Q: The target is the chaperone modulatory protein CbpM from Rhodospirillales.

Target sequence: MIGIEVVVGQLSGLTRQDLERWISNQWVRPDIDDGTYVFREIDFARVRLIQELRDELLVNEEALPVVLLLLDQLYDQRRKMRELCDALRRTAPDDLRRKLAQHLVQSAL

Starting nanobody, numbered sequentially along the chain: QVQLVESGGGLVQPGGSLRLSCAASGFPALLLEINWVRQPPGKGLEWVSGIDMIYGDKTYADSVEGRFTIIRDNDKKMVYLQMTSLKTEDTAVYYCAREVYYPRIDDDFDGYVEGQGTQVTVSS

The predicted pose of the binder on its target:
């Protein structure tokens, strides 16, 4: 867990003012401990994502919340699919796994 | 478009170590994960390891767990595969690949590889 000054210091080109605006917009939601922001690894990763969208992909302020919403939905779906496939890989009978794998390959073509 | 270029392959003895590199270019912010995939001589592709580019979660095939380490460097747009305790059965062309959204229900990899790959040969 790290404070806001450490986050700003580690991400080149990020200002404290920008980060505070992103928190105000609820695009990143760090915890508050004793009146100061506390960033977990997931919060730091979120700040980096927003910075890359703005600075490398040049996503404007109005589009940022839309892009972030879509990315959140994509990551949630990817995680759920990975959890399902991992469960199948670990526990399904070999015959079922082969049939499912063959079906997914055929669909990808 | 994201482009992935592999390098760092070579000839090593059994028990040796080697580090492969995957350089990402284009729009890496759209790159959700990178995977290492290998093709042993005369065989199909098999998945080796994957890493989530945003959150850093790592996964490994059973055959390499404990011996291989996948590492990302988002600032340099690089992913590495640190290989140790190499065995002759690790001999293969190694590729890095984007999202393997195709479920890994078995050990085979039927996804897309984009690069030329980098040859790793483990031989005494």

All structures and binding outcomes here are computed, not measured.

Is predicted binding better after the binder mutations L30→P and Y101→R, or not?

A: Not better; essentially unchanged. Proline rests against the target's L57 as leucine does. The binder's Y101 has no stable partner, and arginine only grazes the target's A108. The starting design remains the incumbent, the best so far and the parent of the next mutant.

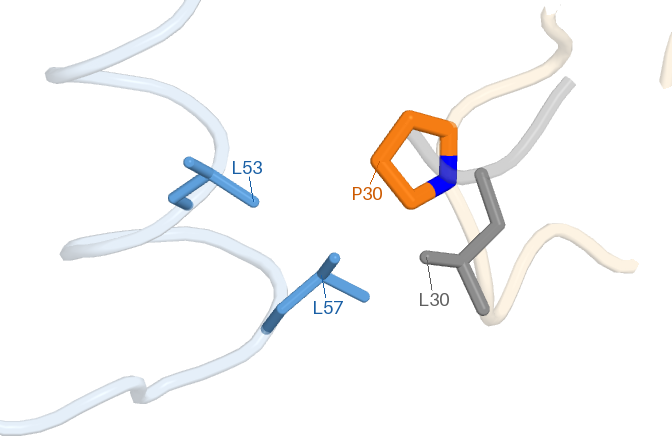
L30→P near target L53 and L57, with the old side chain gray, the new one orange and target residues blue. Each close-up shows one of several predicted models, with close polar atoms joined by dashes; the discussion ignores those that don't recur across predictions.

Q: Does Y101→Q leave predicted binding unchanged?

A: Yes, about unchanged. Like arginine, glutamine just brushes the target's A108, so neither polar replacement seems to find a useful partner. A salt bridge appears between binder D75 and target R48 without evident benefit, and the incumbent stays.

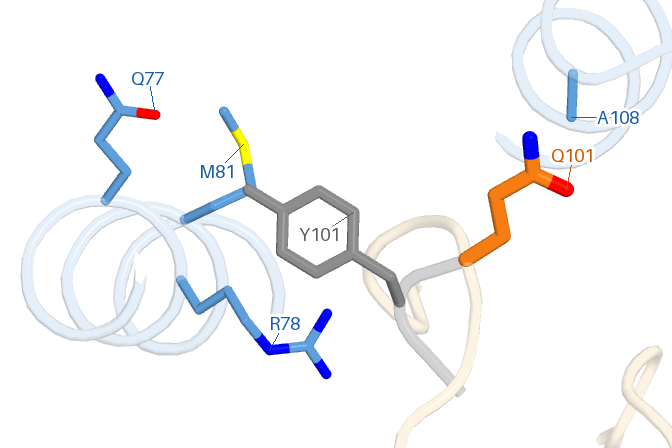
Y101→Q with target Q77, R78, M81 and A108.

Q: Should the mutant with Y101→W and P103→Y be considered a downgrade from the incumbent?

A: No, a large predicted upgrade. The pose shifts, and tryptophan lies against the target's M81, R82 and C85. Position 103 gives up proline's contacts with target M81, C85 and L104 for a backbone hydrogen bond to target R89. The broad indole ring plausibly suits the sulfur-containing side chains and the arginine's stem. Binder L31 and Y55 also gain hydrogen bonds, to target R78 and R46 respectively. Neither mutation can be credited alone, and both are carried forward.

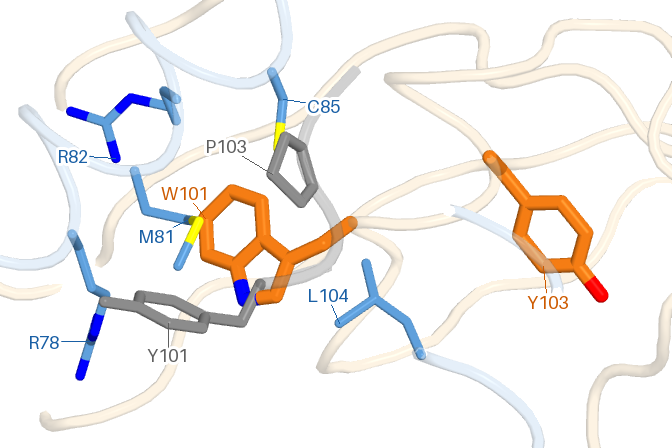
Y101→W and P103→Y with target R78, M81, R82, C85 and L104, the old binder laid onto the new pose.

Q: Will Y102→D let the binder engage the target more strongly?

A: No, it is expected to bind about as strongly. Aspartate keeps tyrosine's contacts with the target's A101 and V105 while losing L104, which suggests that the aromatic ring is dispensable here. The incumbent keeps Y102.

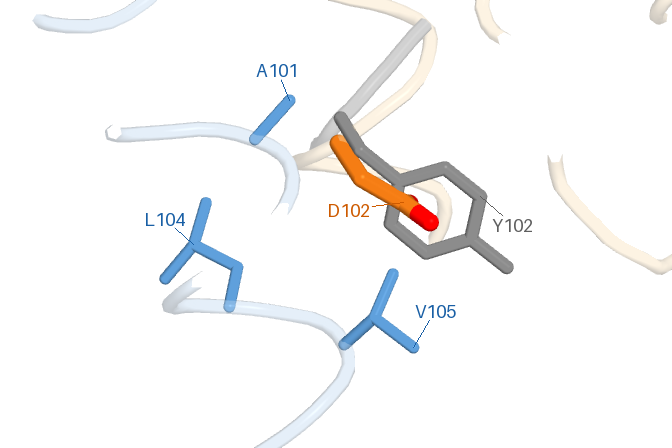
Y102→D beside target A101, L104 and V105.

Q: Does the L31→I mutant bind more tightly than the incumbent?

A: No, about as tightly in the prediction. Leucine touches the target's L71 and makes a backbone hydrogen bond to its R78, while isoleucine holds neither. Neighbours may compensate, since binder L30 now reaches target L49 and L71, and binder L32 reaches target L74. Leucine stays.

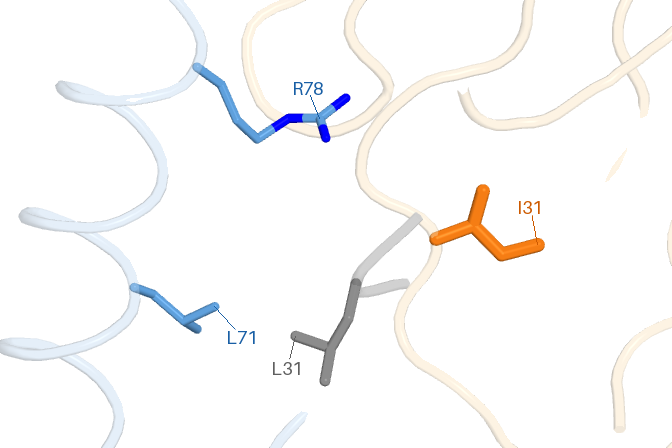
L31→I with target L71 and R78.

Q: What do F27→Y and D52→I do to affinity?

A: They lower predicted affinity sharply. Either ring at 27 meets the target's L57. Binder D52, however, sits against target Y75 and forms salt bridges with R78 and R82, whereas isoleucine merely skims R82. Removing an acid from between these target arginines is the likelier cause, though it is not tested alone. Neither mutation is kept.

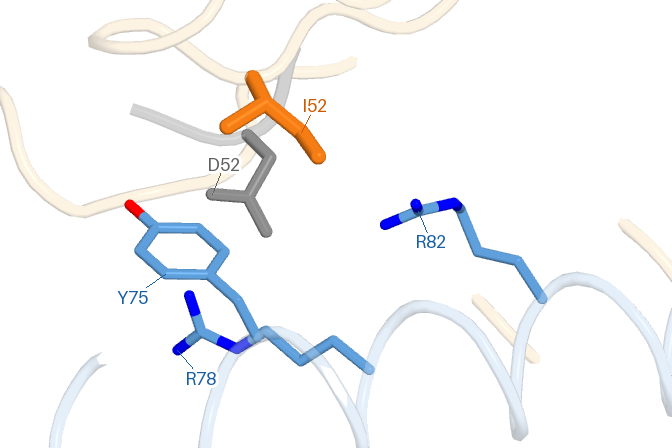
D52→I with target Y75, R78 and R82.

Q: Is predicted binding better after R104→E, or not?

A: It's much worse. Binder R104 lies near the like charge of target R82, but it also forms a salt bridge with target D86 and a backbone hydrogen bond to target R89. Glutamate retains only faint contact with the target's C85 and R89, perhaps because D86 repels it. The pose shifts, and binder D52 loses its bridge to target R78. Arginine stays.

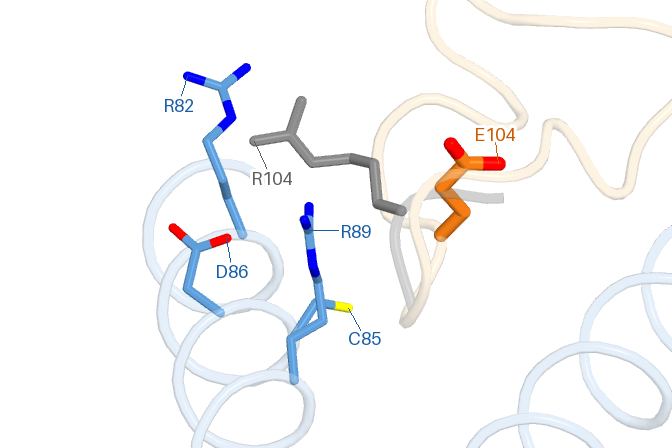
R104→E among target R82, C85, D86 and R89.

Q: Do W101→Y and Y112→D leave binding unchanged?

A: No, computed binding drops a long way. Tyrosine at 101 keeps the target's M81 but loses R82 and C85, and aspartate at 112 gives up the contact with target L109. Both sites lose packing, so either or both could be responsible. The incumbent stands.

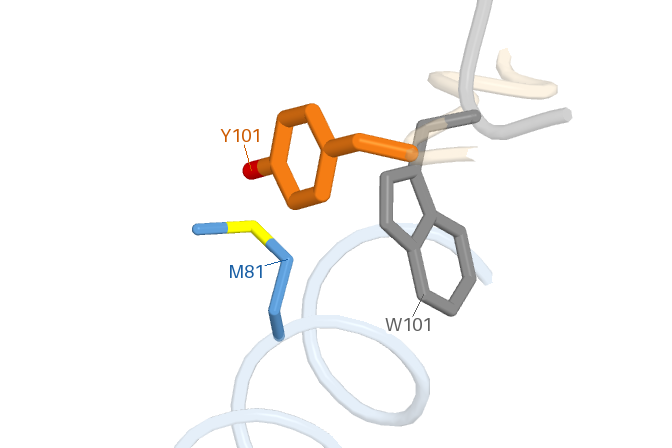
W101→Y with target M81, the old binder laid onto the new pose.

Q: Should the Y103→A mutant be considered a downgrade?

A: No, a predicted upgrade, and it becomes the incumbent. The backbone hydrogen bond to target R89 fades to a slight touch, while binder I54 gains target L71 and binder R104 gains target C85. A smaller side chain may let the loop settle better, but alanine's own contacts don't explain the gain.

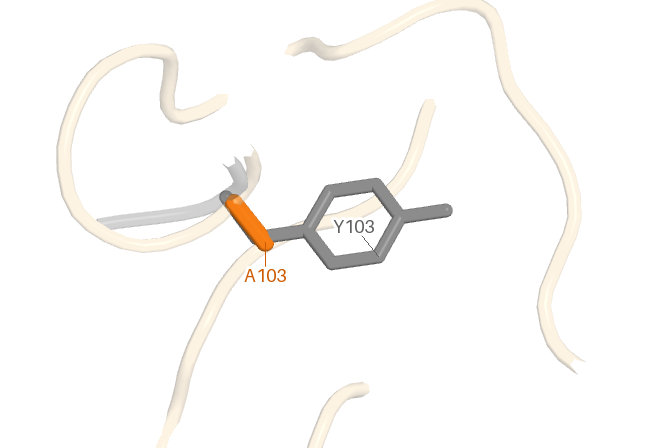
Y103→A, with no target residue close enough to be drawn.

Q: Will I54→V let the binder engage the target more strongly?

A: No, less strongly, as modelled. Isoleucine fits against the target's L71, L74 and Y75. Valine, one carbon shorter, keeps Y75 and picks up target L49 but loses L71 and L74. This hydrophobic patch seems to reward the extra reach, and I54 is retained.

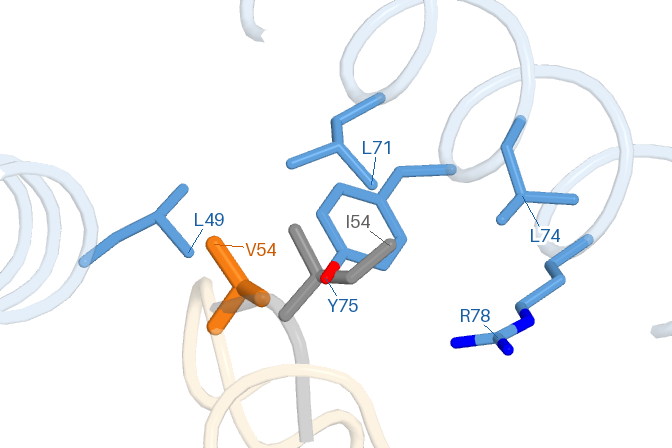
I54→V with target L49, L71, L74, Y75 and R78.

Q: Does the mutant with D107→G and F109→Y bind more tightly than the incumbent?

A: No, it is predicted to bind far less tightly. Glycine removes a salt bridge to the target's R89, and tyrosine fails to hold phenylalanine's contacts with target A101, Q102 and V105. Losing a charged anchor while adding flexibility could unsettle this stretch of loop, but the mutations' effects can't be separated. Both are dropped.

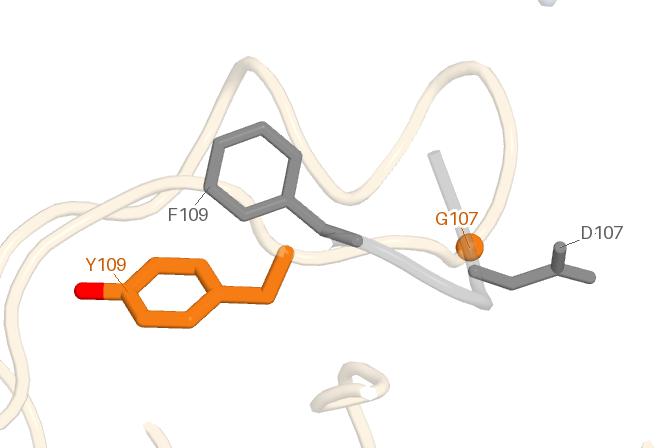
F109→Y and D107→G, the old binder laid onto the new pose, with no target residue near enough to draw.

Q: What do Y55→S and R104→Q do to affinity?

A: They greatly lower predicted affinity, and the mutant cannot be placed reliably on the target. In the incumbent, Y55 nestles among target I42, A45, R46, L49 and Y75 and hydrogen-bonds to R46 and D72. Serine is probably too small to do that, and glutamine lacks the charge for R104's bridge to target D86. Their shares of the loss are unknown, and neither is kept.

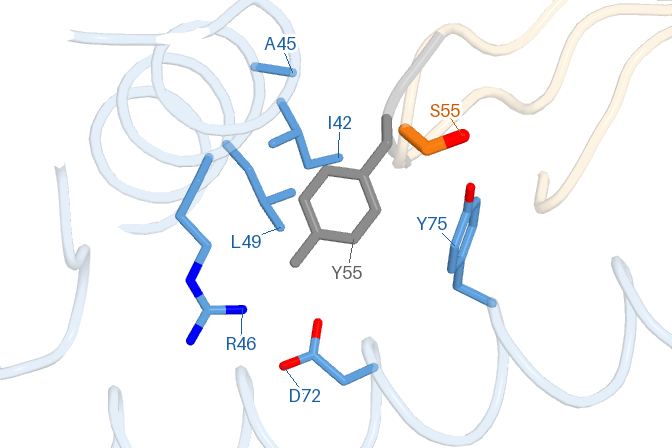
Y55→S with target I42, A45, R46, L49, D72 and Y75, the mutant laid onto the earlier design's pose.

Q: Is predicted binding better after A103→G, or not?

A: It's worse. Both residues only graze the target's R89, but further along the loop, binder F109 lets go of target A101, Q102 and V105. Glycine may leave the backbone too loose to position that ring. Alanine stays.

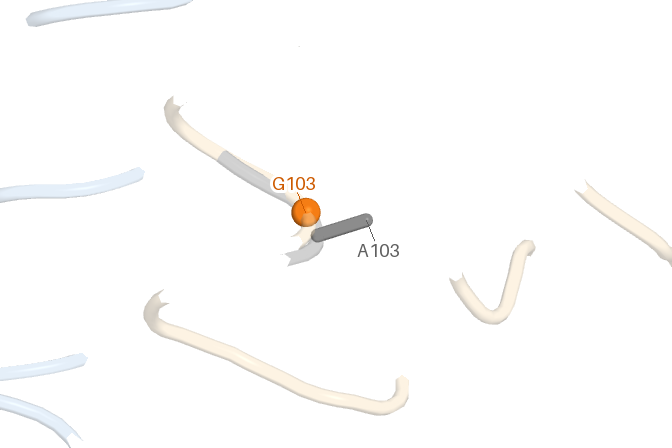
A103→G, with no target residue near enough to show.

Q: Do D57→E and Y112→E leave binding unchanged?

A: Yes, predicted binding is essentially unchanged. Glutamate at 57 reproduces aspartate's hydrogen bond and packing with target Y75 and its salt bridge to target R82, so either acid seems to serve. Position 112 has no lasting contact in this incumbent or in the mutant. Neither mutation is adopted.

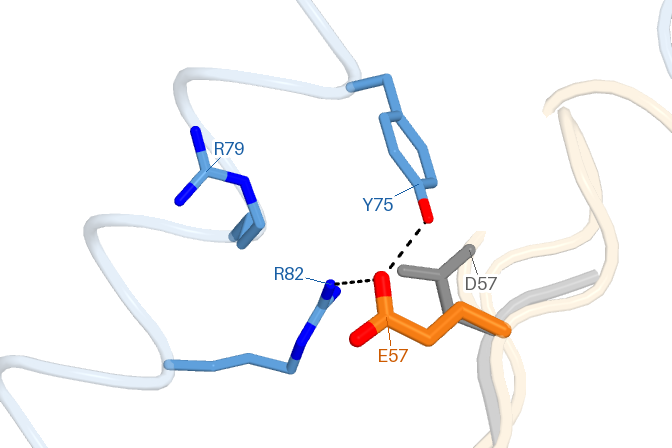
D57→E with target Y75, R79 and R82.

Q: Should the mutant with I54→V and I105→L be considered a downgrade?

A: Yes, a large predicted downgrade. Leucine at 105 keeps the target's C85 and R97 and adds L88, L100 and A101, while valine again loses target L71 and L74. Valine is unfavorable alone, but the deeper fall suggests that leucine adds a cost its extra contacts don't explain. Both isoleucines stay.

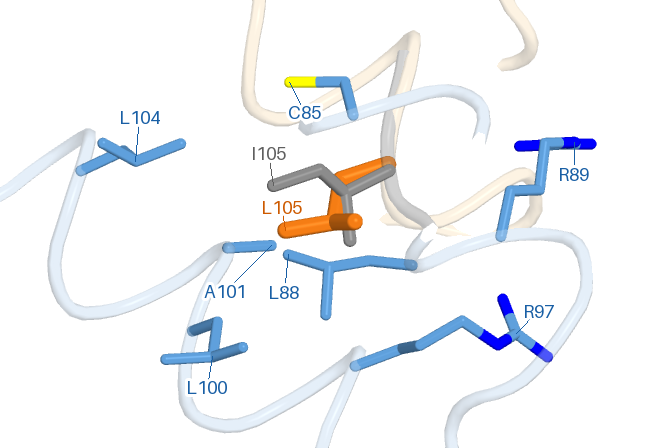
I105→L with target C85, L88, R89, R97, L100, A101 and L104.

Q: Will I54→K let the binder engage the target more strongly?

A: No, far less strongly in the prediction. Lysine keeps only Y75 of the target's L71, L74 and Y75 patch, and the pose shifts, with binder L31 also leaving target L71. A charged tip is probably costly among leucines and near the target's arginines. The incumbent holds.

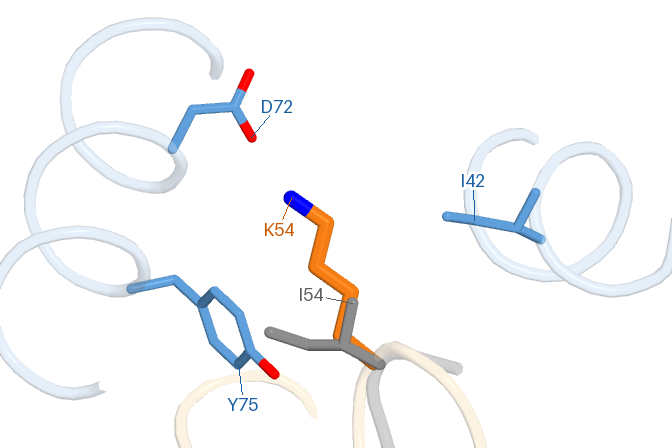
I54→K with target I42, D72 and Y75, the old binder laid onto the new pose.

Q: Does the mutant with Y55→I and F109→N bind more tightly than the incumbent?

A: No, computed binding is much weaker. Isoleucine at 55 touches only the target's I42 and has no hydroxyl for hydrogen bonds to its R46 and D72. Asparagine at 109 loses target A101, Q102 and V105. Removing either ring could account for the fall, and neither mutation is kept.

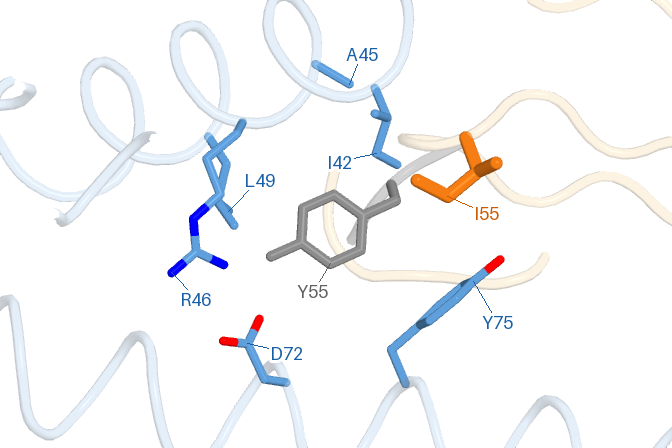
Y55→I with target I42, A45, R46, L49, D72 and Y75.

Q: What do W101→Y and F109→Y do to affinity?

A: Nothing meaningful; predicted affinity holds steady, and the incumbent stays. Tyrosine at 101 covers target M81 and C85, losing R82, and tyrosine at 109 keeps phenylalanine's partners. That points toward Y112→D and D107→G in the earlier losses involving these mutations, although neither is isolated and Y112→D comes from a different parent.

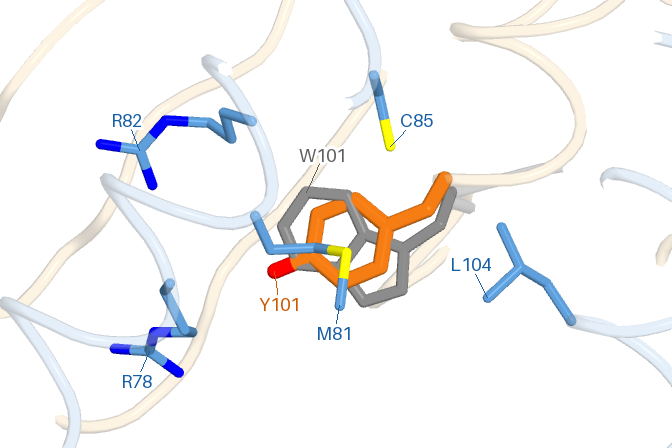
W101→Y with target R78, M81, R82, C85 and L104.

Q: Which design is best overall?

A: The one carrying Y101→W and P103→A relative to the start. It is predicted to bind far better than the starting nanobody, with moderate confidence in the modelled interface.

Its sequence: QVQLVESGGGLVQPGGSLRLSCAASGFPALLLEINWVRQPPGKGLEWVSGIDMIYGDKTYADSVEGRFTIIRDNDKKMVYLQMTSLKTEDTAVYYCAREVWYARIDDDFDGYVEGQGTQVTVSS

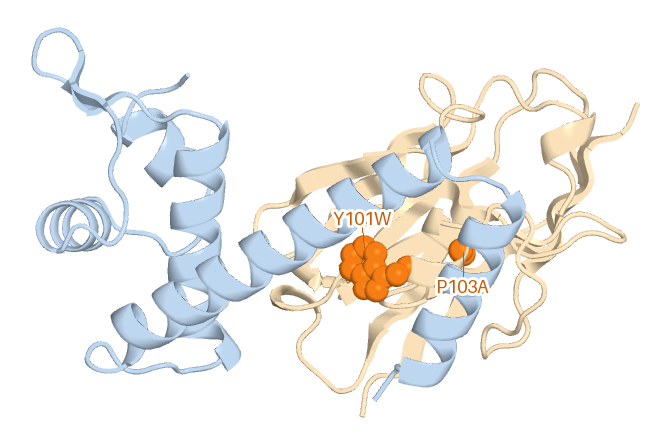
The whole final complex, with the target pale blue, the binder pale orange and side chains that differ from the start as orange spheres.

Q: What does this target want from a binder?

A: The predictions favor hydrophobic packing bordered by matched charges. For packing, they favor isoleucine at binder 54 against target L71, L74 and Y75, and an aromatic ring at binder 101 over target M81 and C85. Paired mutations also suggest keeping tyrosine at 55 for target R46 and D72, isoleucine at 105 by target C85 and R97, and a ring at 109 by target V105.

For charge, they favor arginine at binder 104 opposite target D86 and, less directly, acids at 52 and 57 facing the target's R78 and R82 patch and at 107 facing its R89. At binder 103, alanine does better than tyrosine or glycine, while 31 and 102 tolerate some change.

They disfavor a shorter or positively charged side chain at 54, an acid at 104, glycine at 103, and combinations that strip away the interface's rings or salt bridges.